# Tuning a minibinder against a bacterial Nudix hydrolase domain

Target, a bacterial Nudix hydrolase domain-containing protein: MIRIDFYELQEYQSYELTFVIICAVYKKQWVFVRHKDRNTWEIPGGHIEVGETPDEAAKREIYEETGAIKHNLKAICDYSVESANGKRYGRLYYGQIEAFKGELEYEIEEIMFSDEWPSRLTYADIQPVLLEEVKRRIRSEDKETVNKM

Starting binder, 68 residues: MSRFDENGEAYRTLSVRLRYKDGSGYAEIRIKAKVDPDSPDYEEQLRRAEQRARRLAEENDFEFVSLN

This is the structural model for those sequences.
Amino acid sequence: MIRIDFYELQEYQSYELTFVIICAVYKKQWVFVRHKDRNTWEIPGGHIEVGETPDEAAKREIYEETGAIKHNLKAICDYSVESANGKRYGRLYYGQIEAFKGELEYEIEEIMFSDEWPSRLTYADIQPVLLEEVKRRIRSEDKETVNKM
Amino acid sequence: MSRFDENGEAYRTLSVRLRYKDGSGYAEIRIKAKVDPDSPDYEEQLRRAEQRARRLAEENDFEFVSLN
């Protein structure tokens, strides 16, 4: 059984962040990636490396996983995933990609742009919950600070 | 534009244009495919890339539209 909780961003946290997840869009469609050794899709993201801030990790991961060379990333909230094996914490980002390097690089085999979730998900019981929370939060922020749409 | 993999084989990033089966819109998958215009097997490489694109459409519940 998996439990997911969400936390507001604060200057200091009582928990250790180990992941970043970037819910990214390109031309108003969500971005999914498939790693070369898998047959499933996922939202861009990965581990925070020793000495990295979460923001540094998010910038590194979006580039490594999609080849995005021009983008805006915004931290949205933190989350936890608790299972029988323990509890882990990550930071959720919303990413607006404007341009890519022309060729796929690194370990990514394929990139999908879609309004719908792919039918084969690596983290089917986690990532859809995370994406829905990002959607909810950016929609709320847009109503408070909308300059255009 | 062609790139080379770790074995020195040419590849290109191709765009698979897809349509949702309910007719609501389009999606795109970008794939890395072995395609070398200078290869004697170029036409076969293109055919294999299209077959792969059509399998991706089927596996992900899309209709295949085109490969570019």
């Amino acid at each position: 059984m998996i439990r997911i909780d969400f936390y507001e961003l604060q200057e200091y946290q009582s928990y250790e962040l180990t992941f970043v997840i970037i819910c990214a869009v390109y031309k108003k469609q969500w971005v999914f990636v498939r790693h070369k050794d898998r047959n499933t899709w996922e939202i861009p993201g990965g581990h925070i490396e020793v000495g990295e801030t979460p923001d540094e990790a998010a910038k590194r991961e979006i580039y490594e996983e999609t080849g995005a060379i021009k983008h805006n990333l915004k931290a949205i909230c933190d989350y936890s995933v608790e299972s029988a094996n323990g509890k882990r914490y990550g930071r959720l980002y919303y990413g607006q990609i404007e341009a890519f390097k022309g060729e796929l690089e690194y370990e990514i085999e394929e990139i999908m742009f879609s309004d719908e979730w792919p039918s084969r998900l690596t983290y089917a019981d986690i990532q859809p919950v995370l994406l829905e929370e990002v959607k909810r939060r950016i929609r709320s922020e847009d109503k408070e600070t909308v300059n255009k749409m | 534009m062609s790139r080379f993999d770790e074995n020195g084989e040419a590849y290109r990033t191709l765009s698979v244009r897809l349509r949702y089966k309910d007719g609501s819109g389009y999606a795109e998958i970008r794939i890395k495919a072995k395609v070398d215009p200078d290869s004697p097997d170029y036409e076969e490489q293109l055919r294999r890339a299209e077959q792969r694109a059509r399998r991706l459409a089927e596996e992900n519940d899309f209709e295949f539209v085109s490969l570019n």

The site centers on the target strand running from Glu109 to Ser114, together with Gln29, Arg34, Trp41 and the flanking loops. The binder's second strand pairs with it through backbone hydrogen bonds, from binder Glu28 to target Phe113 and from binder Arg30 to target Ile111. The binder's helix lies against target Trp41 and Glu110.

All structures and binding effects described here are computed, and none is measured.

## 1. Glu59Pro

Predicted binding is greatly reduced. Binder Glu59 only grazes target Ser119 and Arg120, yet with proline there the model finds no reliable placement. Proline lacks a backbone NH and probably distorts the helix that carries the contacting residues Leu56 and Asn60.

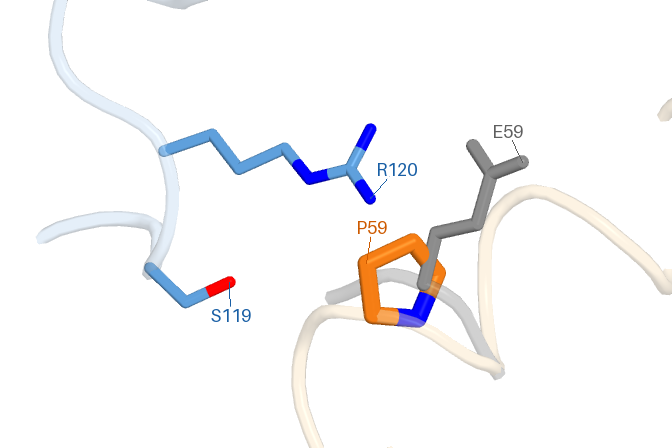
Glu59Pro near target Ser119 and Arg120, with the old side chain gray, the new one orange and target residues blue. In every panel, a dashed line is a polar contact in that particular model; some don't hold up in repeat predictions, and the text doesn't count them.

## 2. Leu56Glu

This variant underperforms the starting design in silico. The helix residue Leu56 rests against target Glu110. Glutamate forms a salt bridge with target Arg34 but also puts negative charge beside Glu110. Repulsion and lost nonpolar contact may outweigh both that bridge and a new hydrogen bond from binder Asp61 to target Ser119.

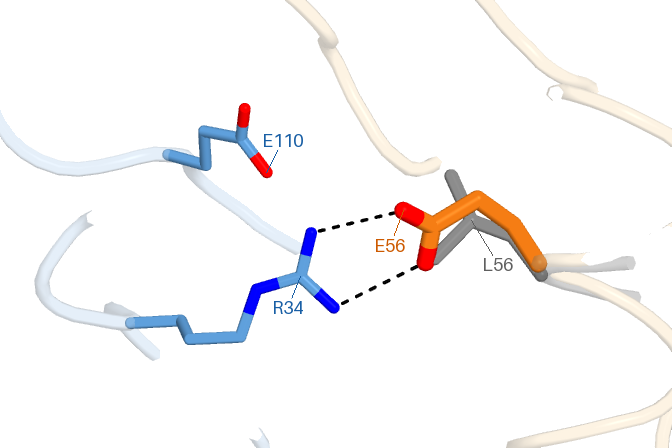
Leu56Glu with target Arg34 and Glu110.

## 3. Tyr20Thr/Ala27Phe/Ile29Asp/Asn60Leu

The combination is computed to be strongly unfavorable, leaving the binder's position uncertain. It removes the groups through which binder Tyr20 and Asn60 hydrogen-bond to target Ser114 and Trp41, respectively, and adds bulk beside Ser114. It also puts a carboxylate where Ile29 meets target Trp41, Glu110 and Met112. That charge looks costly, but no single substitution can be blamed.

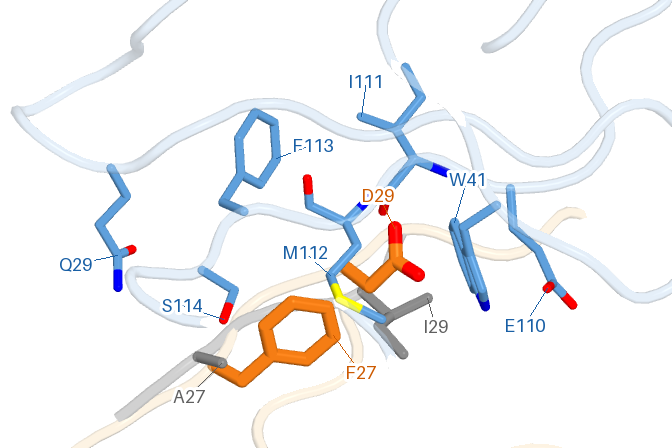
Ile29Asp and Ala27Phe, laid onto the earlier design's pose, near target Trp41, Glu110, Met112 and Ser114.

## 4. Ile31Phe

Predicted binding is improved, making this the best design so far. On the binder's second strand, both side chains touch target Glu110, and the larger ring may fill the space better. Binder Asp61 also gains a hydrogen bond to target Ser119, but it did so in variant 2 as well, so the contacts do not fully explain the gain.

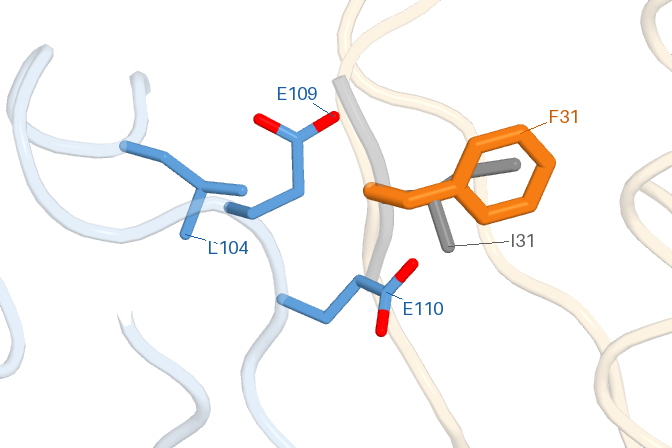
Ile31Phe with target Leu104, Glu109 and Glu110.

## 5. Glu28Trp/Arg30Phe/Glu59Gln/Asn60Phe

In silico, this variant underperforms the best design so far by a wide margin. The binder adopts a different pose. Its Trp28 takes over the patch of target Trp41, Glu110 and Met112, while its Phe30 moves onto Met112. Binder Phe60 leaves Trp41 for target Tyr26, Lys27, Gln29 and Phe113, and Gln59 just reaches Lys27. The added rings may be too bulky for the original arrangement.

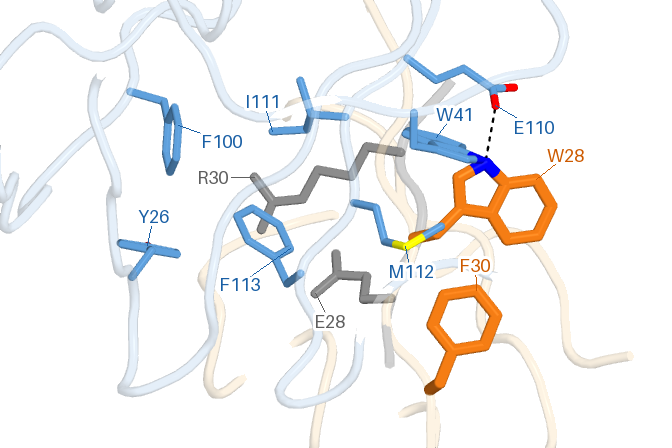
Glu28Trp and Arg30Phe with target Trp41, Glu110, Ile111, Met112 and Phe113.

## 6. Glu28Tyr

Predicted binding falls sharply, and no dependable complex emerges. Binder Glu28 meets target Phe113 through both backbone and side chain. A ring might be expected to suit that aromatic neighbor, but it may be crowded here by binder Arg30, which shares the same face of the strand and also leans on Phe113.

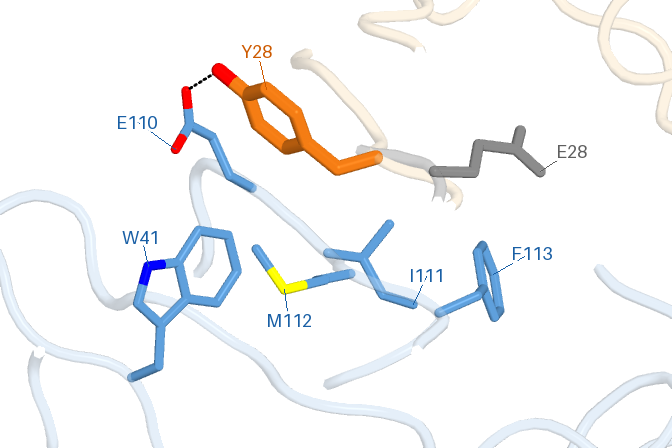
Glu28Tyr near target Ile111, Met112 and Phe113.

## 7. Lys32Gln

Predicted binding is essentially unchanged, and Lys32 stays. Both side chains at this strand position touch target Leu104, suggesting that the positive charge matters little. Binder Thr13 gains a hydrogen bond to the backbone of target Gly102, without apparent benefit.

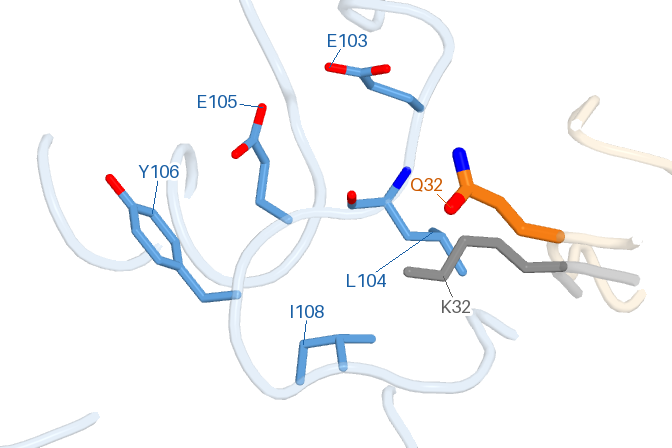
Lys32Gln with target Glu103, Leu104, Glu105 and Tyr106.

## 8. Arg3Asp/Thr13Tyr/Ile29Phe/Phe31Ile

This set is computed to be highly unfavorable, with no trustworthy pose. Binder Arg3 had a salt bridge with target Glu103, which aspartate would repel. Tyrosine adds bulk near target Gly102, Phe29 may overfill the space against target Trp41 and Met112, and Phe31Ile undoes an earlier gain. Their separate costs are unknown.

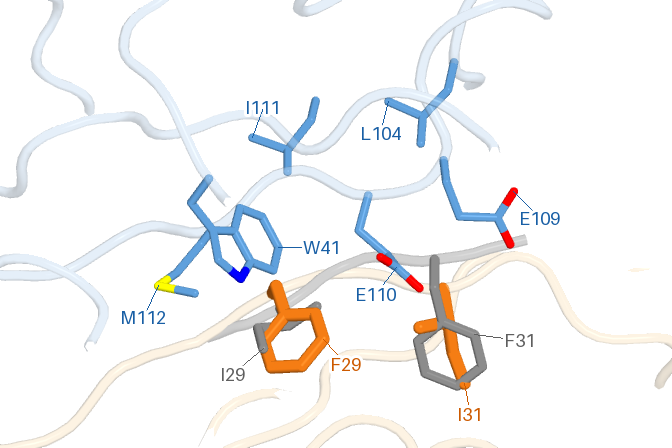
Ile29Phe and Phe31Ile near target Trp41, Glu110 and Met112.

## 9. Gly25Ala/Phe31Lys/Asn60Phe/Phe62Leu

The variant greatly underperforms in silico and cannot be placed reliably. Binder Gly25 only skims target Asp115, but the other positions have steady contacts. The binder loses its ring against target Glu110, its hydrogen bond to target Trp41 and its ring against target Met112. Any of these losses could contribute.

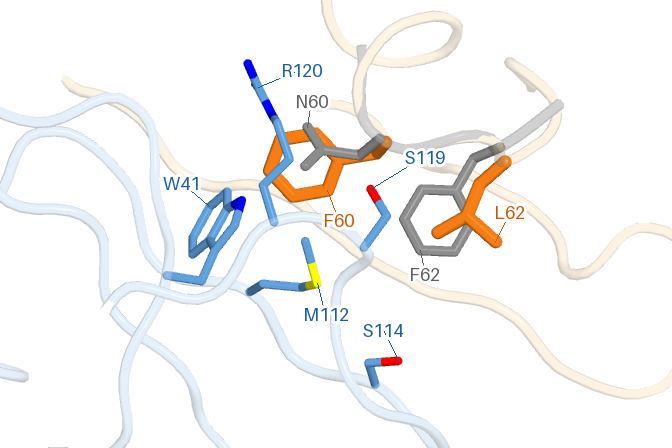
Asn60Phe and Phe62Leu, laid onto the earlier design's pose, near target Trp41, Met112 and Ser119.

## 10. Tyr26Pro

This substitution is computed to be favorable and joins Phe31 in the best design so far. The backbone hydrogen bond from this binder position to target Gln29 persists, so the contacts offer no explanation. Proline may stiffen the loop leading into the pairing strand, a setting quite different from the helix in variant 1.

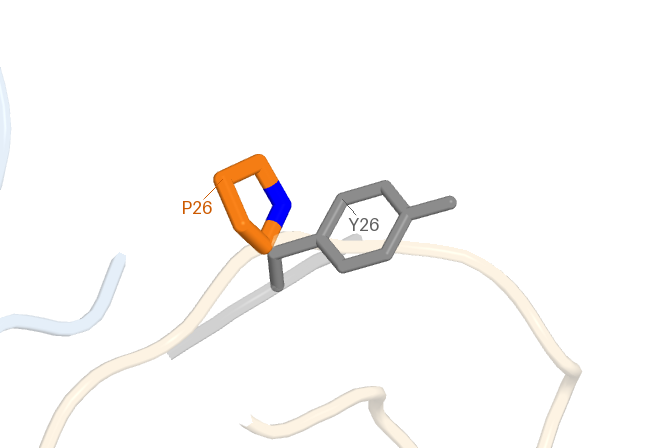
Tyr26Pro, with no target residue close enough to be drawn.

## 11. Phe62Val

A large drop in predicted binding follows. Phe62, in the loop after the binder's helix, lies against target Met112, whereas valine makes no lasting contact. Binder Asn60 also stops resting on target Trp41, and Asp61 loses its hydrogen bond to target Ser119. The ring seems to hold this whole stretch against the target.

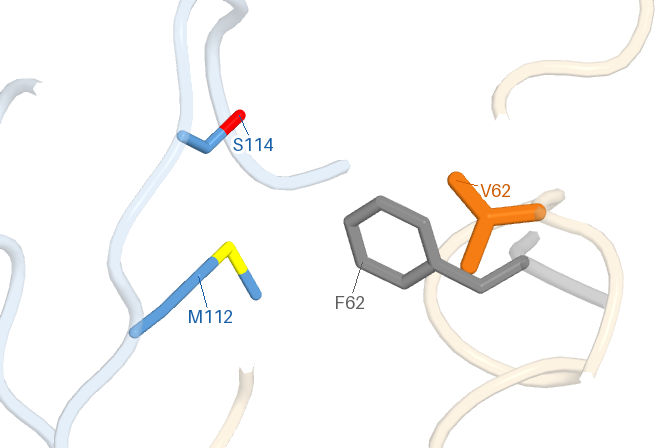
Phe62Val with target Met112 and Ser114.

## 12. Ala27Leu/Arg52Asn/Leu56Arg/Glu59Phe

Together these are computed to be unfavorable. Binder Leu27 reaches target Met112 and Ser114, and Phe59 trades a salt bridge with target Arg120 for contact with Arg120 and Asn39. Binder Arg56 pairs with target Glu110 and hydrogen-bonds to Asn39, but sits near the like-charged Arg34. Meanwhile, the binder loses Arg52's salt bridges to target Glu109 and Glu110, and Asn60 no longer rests on target Trp41. The new contacts apparently cannot cover these losses.

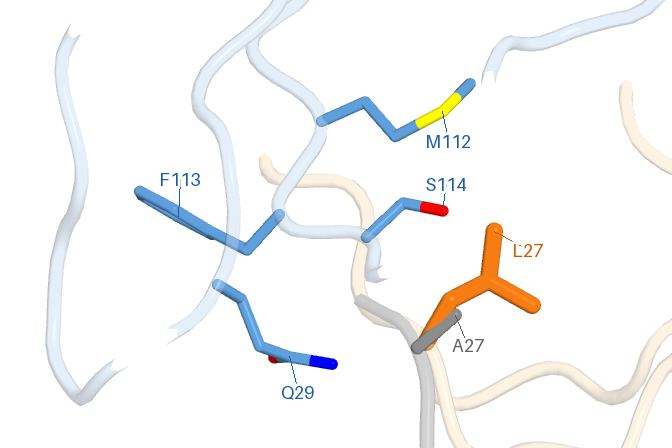
Ala27Leu with target Gln29, Met112, Phe113 and Ser114.

## 13. Tyr20His

Histidine underperforms tyrosine in silico. At this binder loop position, it keeps the hydrogen bond to target Ser114 and the contact with Glu116, but loses a hydrogen bond to the backbone of Asp115. The smaller ring probably has too little reach or surface.

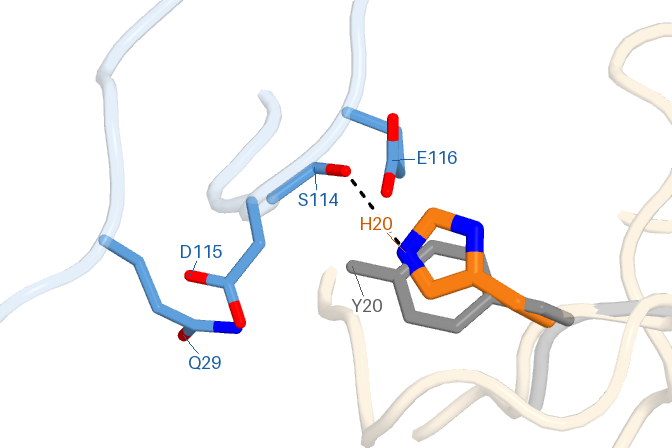
Tyr20His with target Ser114, Asp115 and Glu116.

## 14. Tyr20Trp/Glu28Tyr/Arg30Ala/Lys32Gln

The variant outperforms the best design so far in silico, and all four substitutions carry forward. Binder Trp20 lies against target Glu116 without tyrosine's hydrogen bonds, and Gln32 touches target Glu103 and Leu104. Binder Tyr28 contacts target Gln29 and Phe113, while Ala30 gives up arginine's contact with Phe113. Both keep their backbone pairing.

Glu28Tyr alone was strongly disfavored in variant 6, so trimming Arg30 may make room for the ring. Other positions differ too, leaving that explanation unproven.

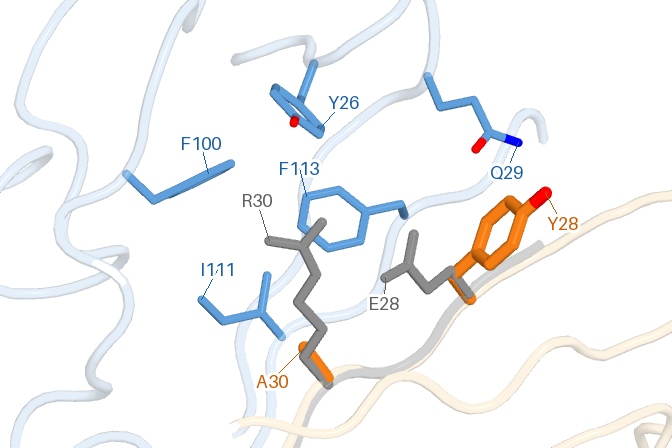
Arg30Ala and Glu28Tyr with target Gln29, Ile111 and Phe113.

## 15. Met1Tyr/Thr13Pro/Ile29Met/Phe62Leu

Predicted binding is much reduced, and the pose becomes unreliable. Binder Met1 hardly reaches target Glu103. Proline, however, may disrupt the binder's first strand, where Thr13 hydrogen-bonds to the backbone of target Gly102. Ile29 and Phe62, which both contact target Met112, are also replaced. The loss fits the importance of Phe62 in variant 11, without isolating it.

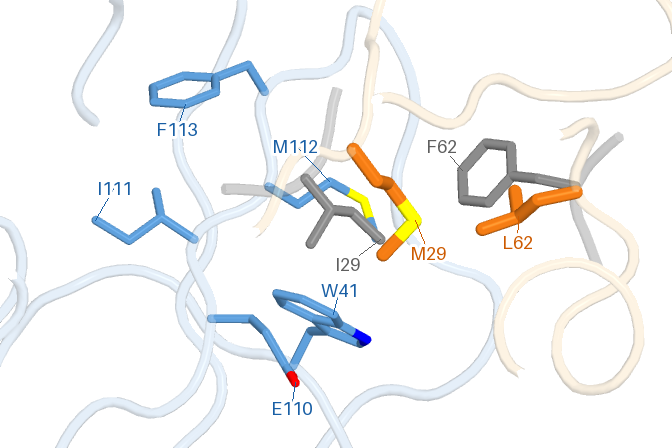
Ile29Met and Phe62Leu, laid onto the earlier design's pose, near target Trp41, Glu110 and Met112.

## 16. Tyr28Gln

Glutamine is computed to be unfavorable. It keeps the backbone pairing and side-chain contact with target Phe113 but loses target Gln29. Binder Trp20 gains a hydrogen bond to target Ser114 and a contact with Trp117, which do not appear to compensate. In this background, the broader tyrosine ring seems the better fit.

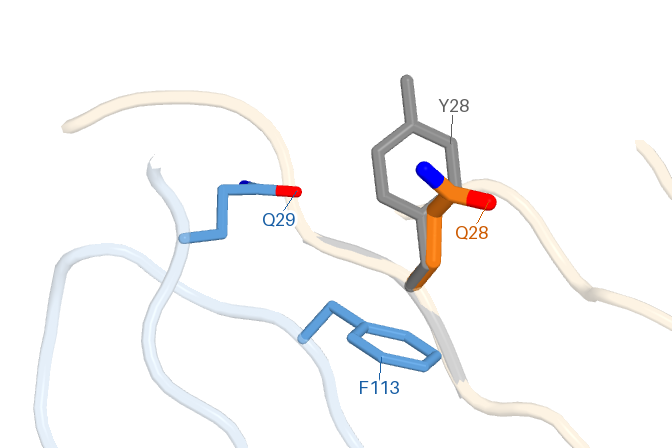
Tyr28Gln with target Gln29 and Phe113.

## 17. Ser15Thr

There is little change in predicted binding, so Ser15 remains. Neither side chain on the binder's first strand makes sustained contact with the target. A new contact between binder Met1 and target Glu103 brings no evident advantage.

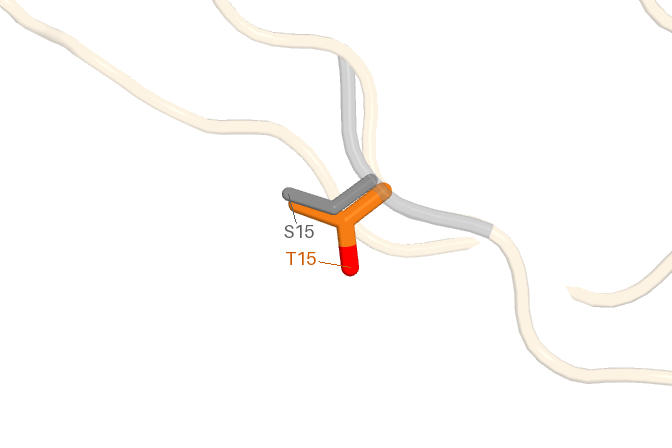
Ser15Thr, with no target residue close enough to be drawn.

## The final design

The best design overall is variant 14, carrying Tyr20Trp/Tyr26Pro/Glu28Tyr/Arg30Ala/Ile31Phe/Lys32Gln. It far outperforms the starting design in silico, and its interface is predicted with confidence.

Final sequence: MSRFDENGEAYRTLSVRLRWKDGSGPAYIAFQAKVDPDSPDYEEQLRRAEQRARRLAEENDFEFVSLN

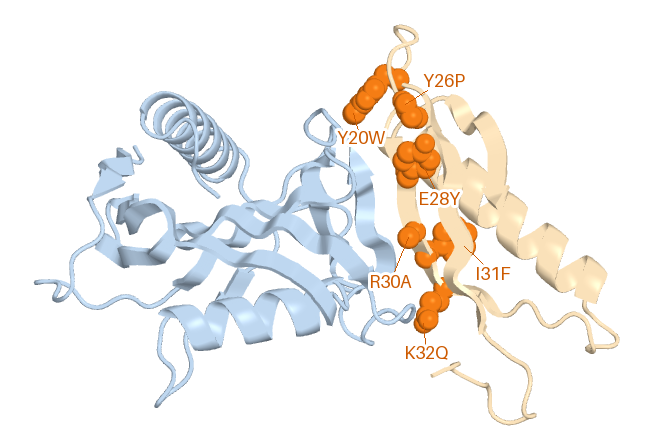
The whole final complex, with the target pale blue, the binder pale orange and the side chains that differ from the start as orange spheres.

## What this target wants from a binder

The predictions favor a strand whose backbone pairs with target Ile111 and Phe113 through binder positions 30 and 28. Tyrosine suits position 28 in the company of a small Ala30. Proline is favored in the preceding loop at 26, as is phenylalanine at 31, although its contact with target Glu110 is not evident in the final model.

Around target Trp41 and Met112, the predictions favor the ring of binder Phe62, alongside nonpolar Ile29 and hydrogen-bonding Asn60. The latter two were only changed in combinations, all heavily disfavored. Near target Glu109 and Glu110, the best design keeps positive Arg52 and nonpolar Leu56. Binder position 20 appears to suit a large aromatic against target Glu116, while positions 15 and 32 tolerate the modest changes tried.

The predictions argue against proline at helix position 59, negative charge at 56, a small side chain at 62, and a ring at 28 while position 30 remains bulky.